# Tuning a minibinder against a Bacillaceae glutaredoxin domain

The surface this binder covered, on a glutaredoxin domain-containing protein from Bacillaceae, ran from a cysteine-bearing loop across a partly charged helix to a hydrophobic loop. All structures and binding effects here were computed rather than measured, so they may be mistaken.

Target: MIMNTKVVIYTAEGCSFCIKQKEWLDNHSIEYKEKKVEFEKNRQELLEKKVLGVPYTIIKIEDEPNEITVAGFKLNKLESLLLED

Starting binder: SPREYLAHFTAKEIKIFIEKMEKEIKRLEKSGEDKEELEEHKFYYEIAKERYPKVAKEEAENS

Here is the predicted structure of the unmutated complex.
Amino acid sequence: MIMNTKVVIYTAEGCSFCIKQKEWLDNHSIEYKEKKVEFEKNRQELLEKKVLGVPYTIIKIEDEPNEITVAGFKLNKLESLLLED
Amino acid sequence: SPREYLAHFTAKEIKIFIEKMEKEIKRLEKSGEDKEELEEHKFYYEIAKERYPKVAKEEAENS
């Protein structure tokens, strides 16, 4: 199983792909923290990161020095990062 | 989608987004290599430009 992997997803109300990605994470029993853009702090974080939209996913793996970012709904990339060893 | 993302932004935040998009579009046009990425950025930029005056008007009316 994934060890000391932290998953953060930025979402917005009304975002259908955000719902689909959360369902995918839930179906695979992957814990995540949701940061809703309805809150100003979360919007400011995304503006600093030059993010185009949601869902936007940040993955921090214990032995990885840098965060891995996934822009948009990209299940193949999420599978590679979160389910494969 | 850009509309769902920007729907929660204030006028000031949308203005910042527009400025960042203008810089990125200029960079992508100069490189000439990422046509699909350039078109995606232009699409989001146009939506933000469309939304800005509407949100600014709403904020002025509610202040």

The binder's helix 1 lay over the target's G14, C15 and V54, helix 2 faced R43 and L47, and helices 2 and 3 both met L52. Each candidate put one swap into the parent, meaning the best design up to that point.

## Helix 3 and the N-terminal segment

The binder with Y44W was predicted to underperform the parent. The tyrosine in helix 3 had rested against the target's L52, whereas the tryptophan variant could not be placed reliably. The larger ring may have been too bulky there.

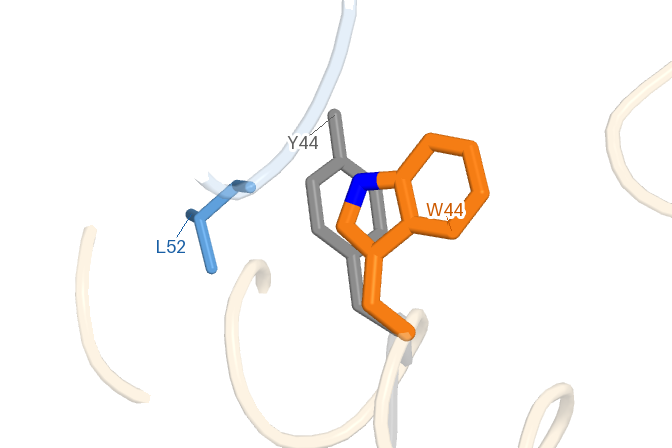
Y44W laid onto the parent's pose near target L52, with the old side chain gray, the new one orange and target residues blue. In every panel, a dashed line is a polar contact in that particular model; some don't hold up in repeat predictions, and the text doesn't count them.

S1M also ranked below the parent in predicted binding. The serine at the binder's tip had only grazed the target's V54, and methionine left the pose uncertain. So marginal a contact did not explain the loss.

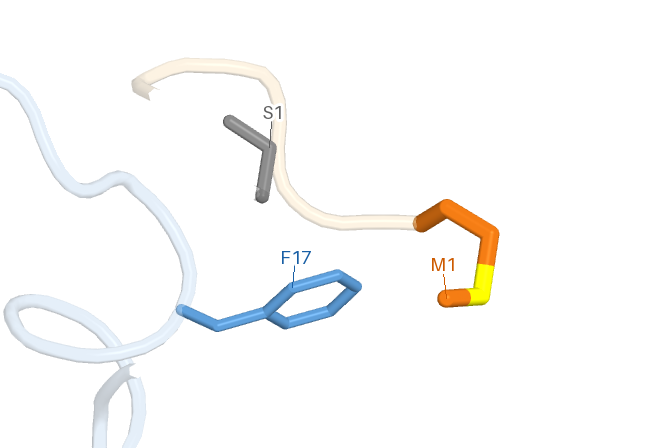
S1M laid onto the parent's pose, with target F17.

The F9Y variant seemed, in the model, to bind far less strongly than the parent. F9, in the loop after helix 1, had leaned on the target's R43 and L47, and no dependable pose emerged with tyrosine. The added hydroxyl may have been hard to accommodate against those side chains.

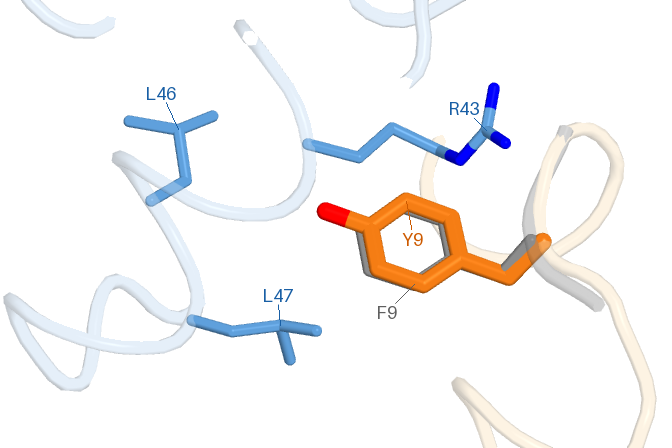
F9Y with target R43, L46 and L47.

With Y5W, the complex was predicted to form less readily. Y5 in helix 1 had nestled among the target's L46, L52, G53 and V54 and hydrogen-bonded to the V51 backbone. Tryptophan gave no trustworthy placement, perhaps because it was larger and lacked the hydroxyl.

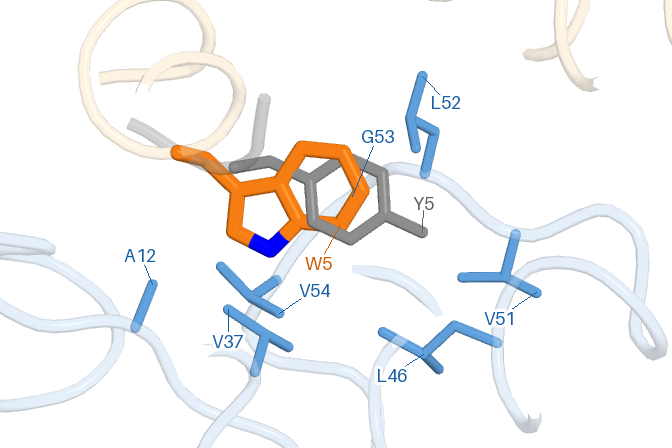
Y5W among target V37, L46, V51, L52, G53 and V54.

Swapping in H41F left predicted binding about where it was. Both rings touched the target's L52 from helix 3, and the binder's Y5 picked up a contact with V51. Either ring apparently served, and the parent kept its histidine.

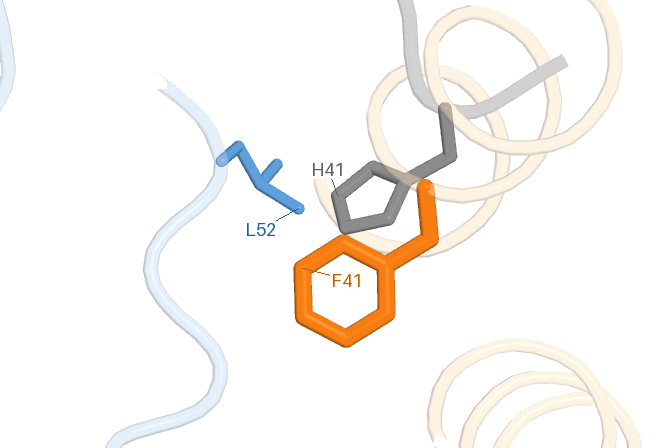
H41F beside target L52.

## Helix 2 and the contact with the cysteine loop

The binder with E13Q fell far short of the parent in the prediction. Its glutamate in helix 2 had formed a salt bridge with the target's R43, hydrogen-bonded to Q44 and touched L47. Glutamine kept the shape but dropped the charge, and the pose became unreliable. The salt bridge probably outweighed any repulsion from the target's nearby E40.

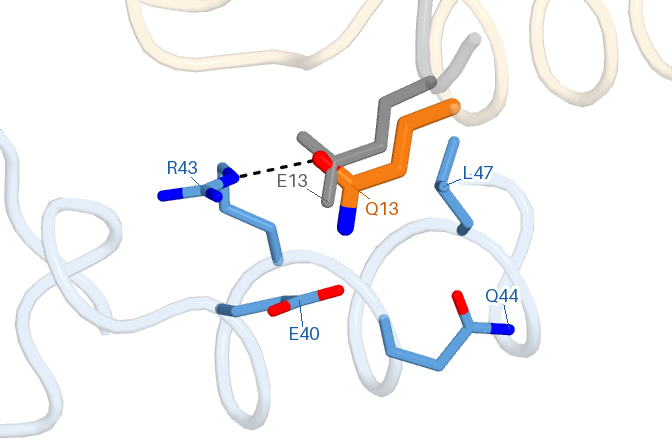
E13Q with target E40, R43, Q44 and L47.

For E4Q, the computed standing was roughly level with the parent. In helix 1, contact with the target's G14 and C15 gave way to a hydrogen bond to the G14 backbone. The binder's H8 meanwhile lost its hold on the target's E13 and V37, so gains and losses may have cancelled.

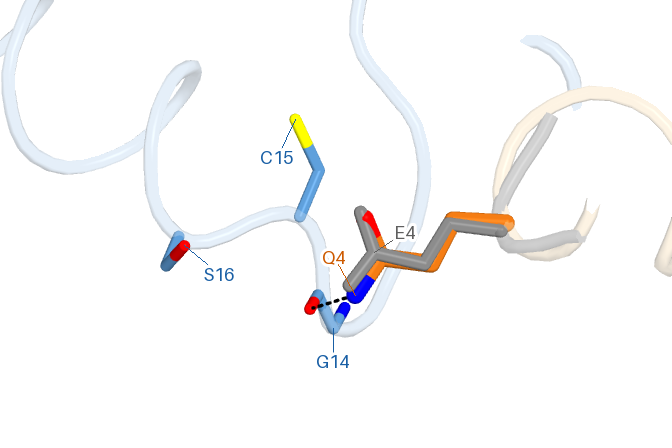
E4Q near target G14, C15 and S16.

The E4S variant appeared to bind about as strongly as the parent in the model. Serine hydrogen-bonded to the target's G14 backbone and still touched C15, while the binder's H8 again let go of the target's E13. Position 4 seemed not to need a charge, though neither swap there was kept.

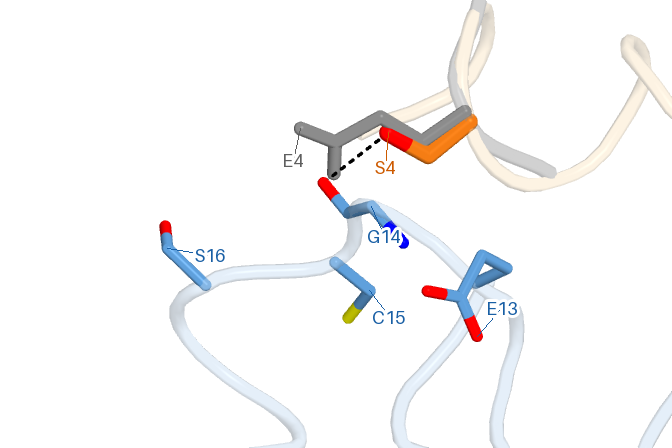
E4S near target E13, G14, C15 and S16.

With E13K, the modelled complex formed far less readily. The binder lost its acidic partner for the target's R43 and had no clear pose. Lysine might have paired with the target's E40, but it also put a positive charge beside R43. As with glutamine, the missing salt bridge was the likely cause.

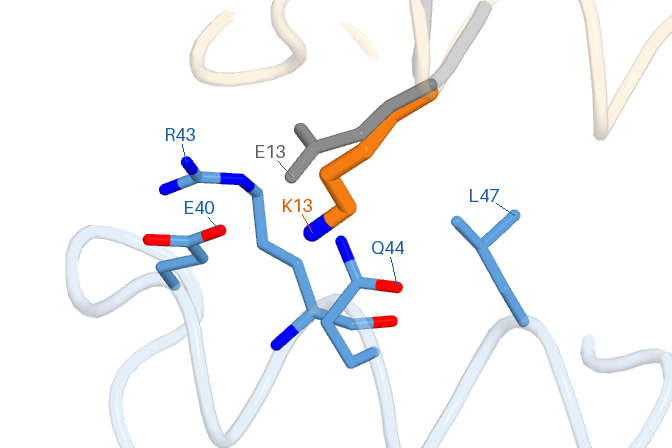
E13K laid onto the parent's pose, with target E40, R43, Q44 and L47.

Swapping in K20Q gave a stronger predicted binder, which became the parent. The lysine in helix 2 had simply lain against the target's L47, whereas glutamine hydrogen-bonded to that residue's backbone. A neutral amide plausibly suited this spot near the target's K50, and the gain came even though the binder's H8 lost contact with the target's E13.

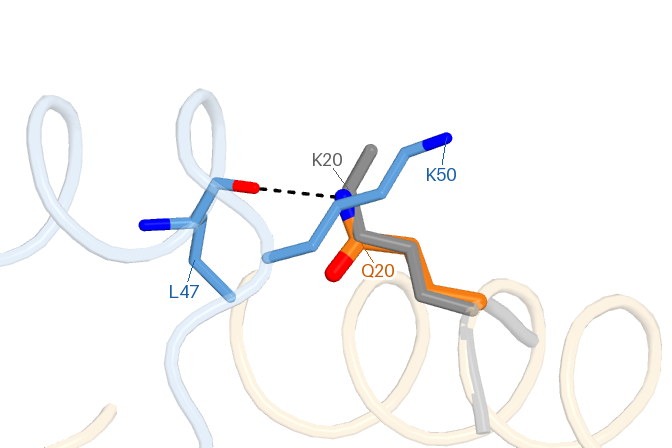
K20Q with target L47 and K50.

## Around the target's R43, L52 and G53

The binder with F9S was predicted to do far worse than the parent. Serine removed the ring that had covered the target's R43 and L47, and no convincing pose remained. Together with the tyrosine result, this suggested a need for a sizeable, wholly nonpolar side chain.

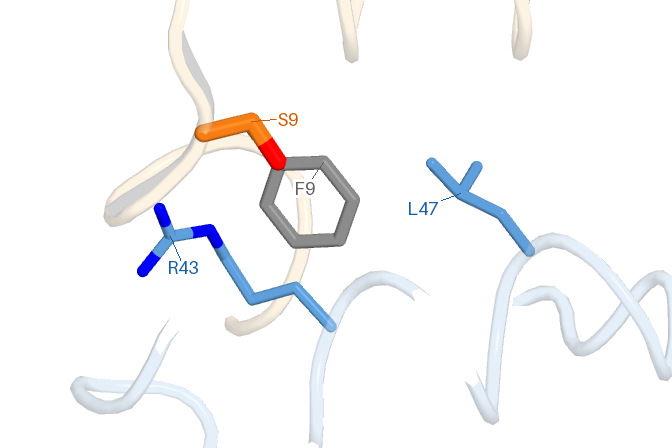
F9S laid onto the parent's pose, with target R43 and L47.

Y44H ranked above the parent in predicted binding and was carried forward alongside K20Q. Histidine kept the tyrosine's contact with the target's L52 and added a hydrogen bond to its backbone, while the binder's Y5 gained contact with V37. Given the tryptophan result, a compact ring able to bond to the backbone seemed the better fit.

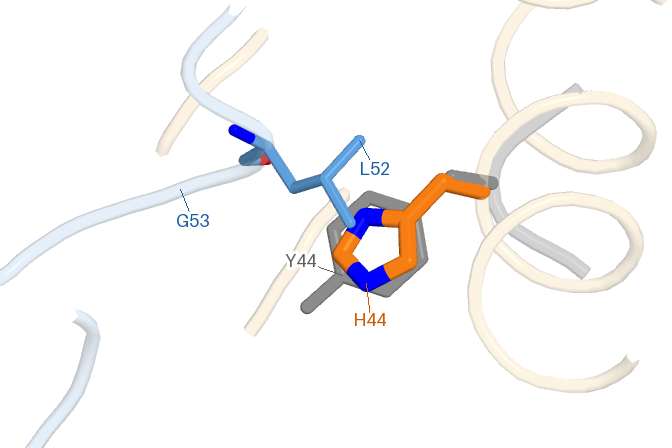
Y44H with target L52 and G53.

The E4F variant looked like a weaker binder than the parent in the model. Glutamate had touched the target's G14, but phenylalanine settled against G53, V54, A71 and G72, and the pose shifted. The binder's R3 gained a backbone hydrogen bond with the target's F73, and Y5 gained one with V54 plus a contact with C15. However, Y5 lost V37, L46 and its bond to V51, which probably cost more than the new contacts returned.

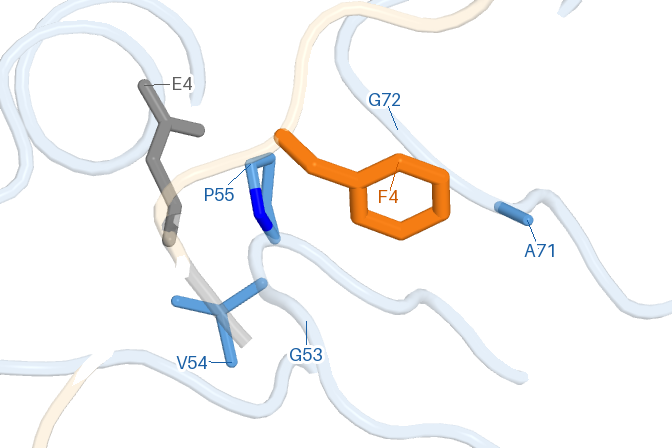
E4F with the old binder laid onto the new pose, near target G53, V54, A71 and G72.

With H8Q, the complex was expected to form less readily. Glutamine in this loop still touched the target's V37 and E38, but the hydrogen bond from the binder's backbone to R43 disappeared, as did the contact between Y5 and the target's V37. Histidine may have held the loop in a better position.

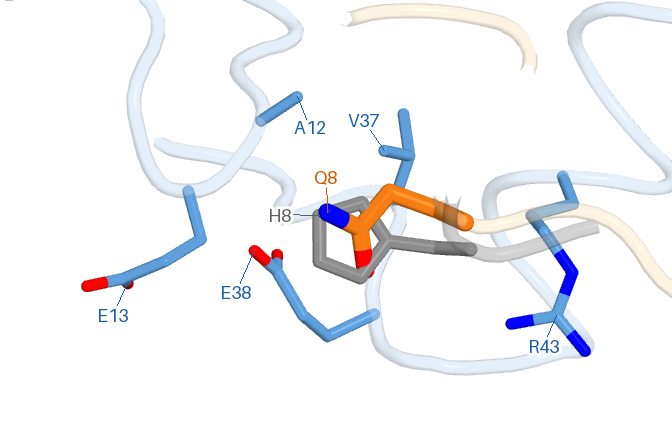
H8Q with target V37, E38 and R43.

Swapping F9Y into the current parent, with its K20Q+Y44H, gave a much weaker predicted binder. This time there was a pose to read: tyrosine kept the target's R43 but traded L47 for L52. The binder's E4 lost the target's G14, and Y5 lost V37 and L46. Making room for the hydroxyl apparently disturbed helix 1 as well.

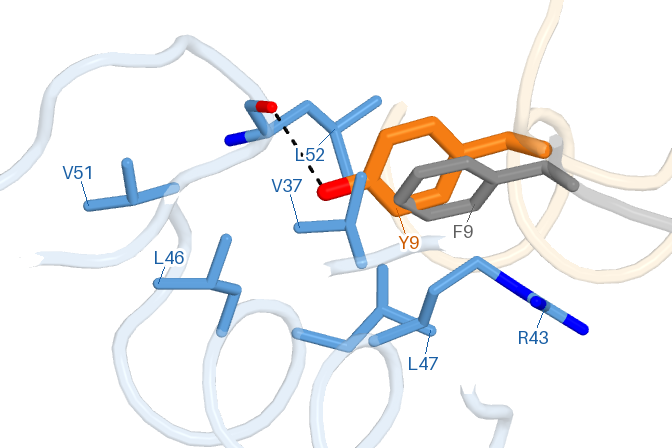
F9Y with target R43, L46, L47 and L52.

The binder with H8G trailed far behind the parent in predicted binding. Glycine only brushed the target's V37 and R43, giving up the E38 contact and the hydrogen bond to R43. The pose shifted, bringing the binder's P2 and R3 onto the target's F17, G72 and F73, while E4 left G14 and Y5 left V37 and L46. A missing side chain and a floppier loop could both have contributed.

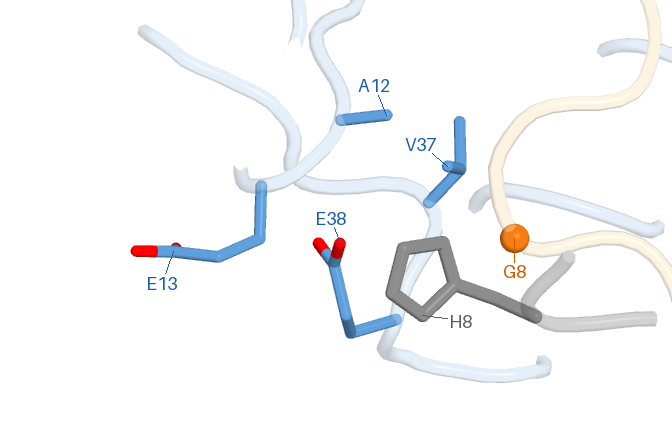
H8G near target A12, E13, V37 and E38.

For M21R, the computed standing was above the parent, and the swap was kept. Arginine in helix 2 touched the target's L52 as methionine had, presumably through the nonpolar part of its side chain. The binder's H8 lost the target's V37 and its F17 lost L47, so the contacts did not explain the gain.

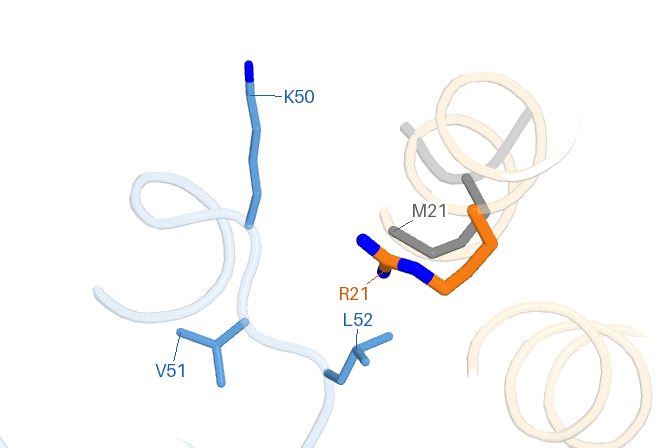
M21R with target K50, V51 and L52.

## What this target wants from a binder

The best design overall carried K20Q+Y44H+M21R. It was predicted to bind far better than the starting design, with a confidently modelled interface.

Final binder: SPREYLAHFTAKEIKIFIEQREKEIKRLEKSGEDKEELEEHKFHYEIAKERYPKVAKEEAENS

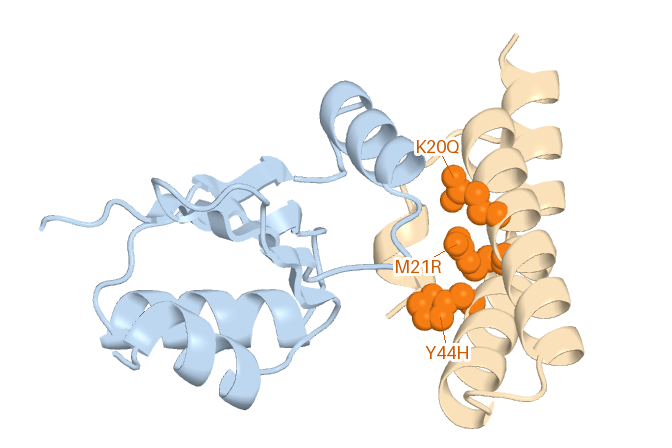
The whole final complex, with the target pale blue, the binder pale orange and the side chains that differ from the start as orange spheres.

The predictions favored a core of Y5, H8, F9 and E13 on the binder. Tyrosine at 5 filled the hydrophobic patch and bonded to the target's V51 backbone, histidine at 8 supported the loop beside E38 and R43, and phenylalanine at 9 covered R43 and L47. Position 13 called for a negative charge facing the target's R43.

Around that core, they favored side chains that hydrogen-bonded to the target's backbone: Q20 to L47, and H44 to L52. The binder's F17, R21, E40 and H41 completed the cover over L52. There was some latitude at binder position 41, which accepted phenylalanine, and at 4, which accepted glutamine or serine.

The swaps to avoid, by these predictions, were tryptophan at 5 or 44, phenylalanine at 4, methionine at 1, and glutamine or glycine at 8. Along with that glycine, the costliest were tyrosine or serine at 9 and losing the acid at 13. New contacts toward the target's G72 and F73 did not pay off when they came with Y5 leaving its original seat.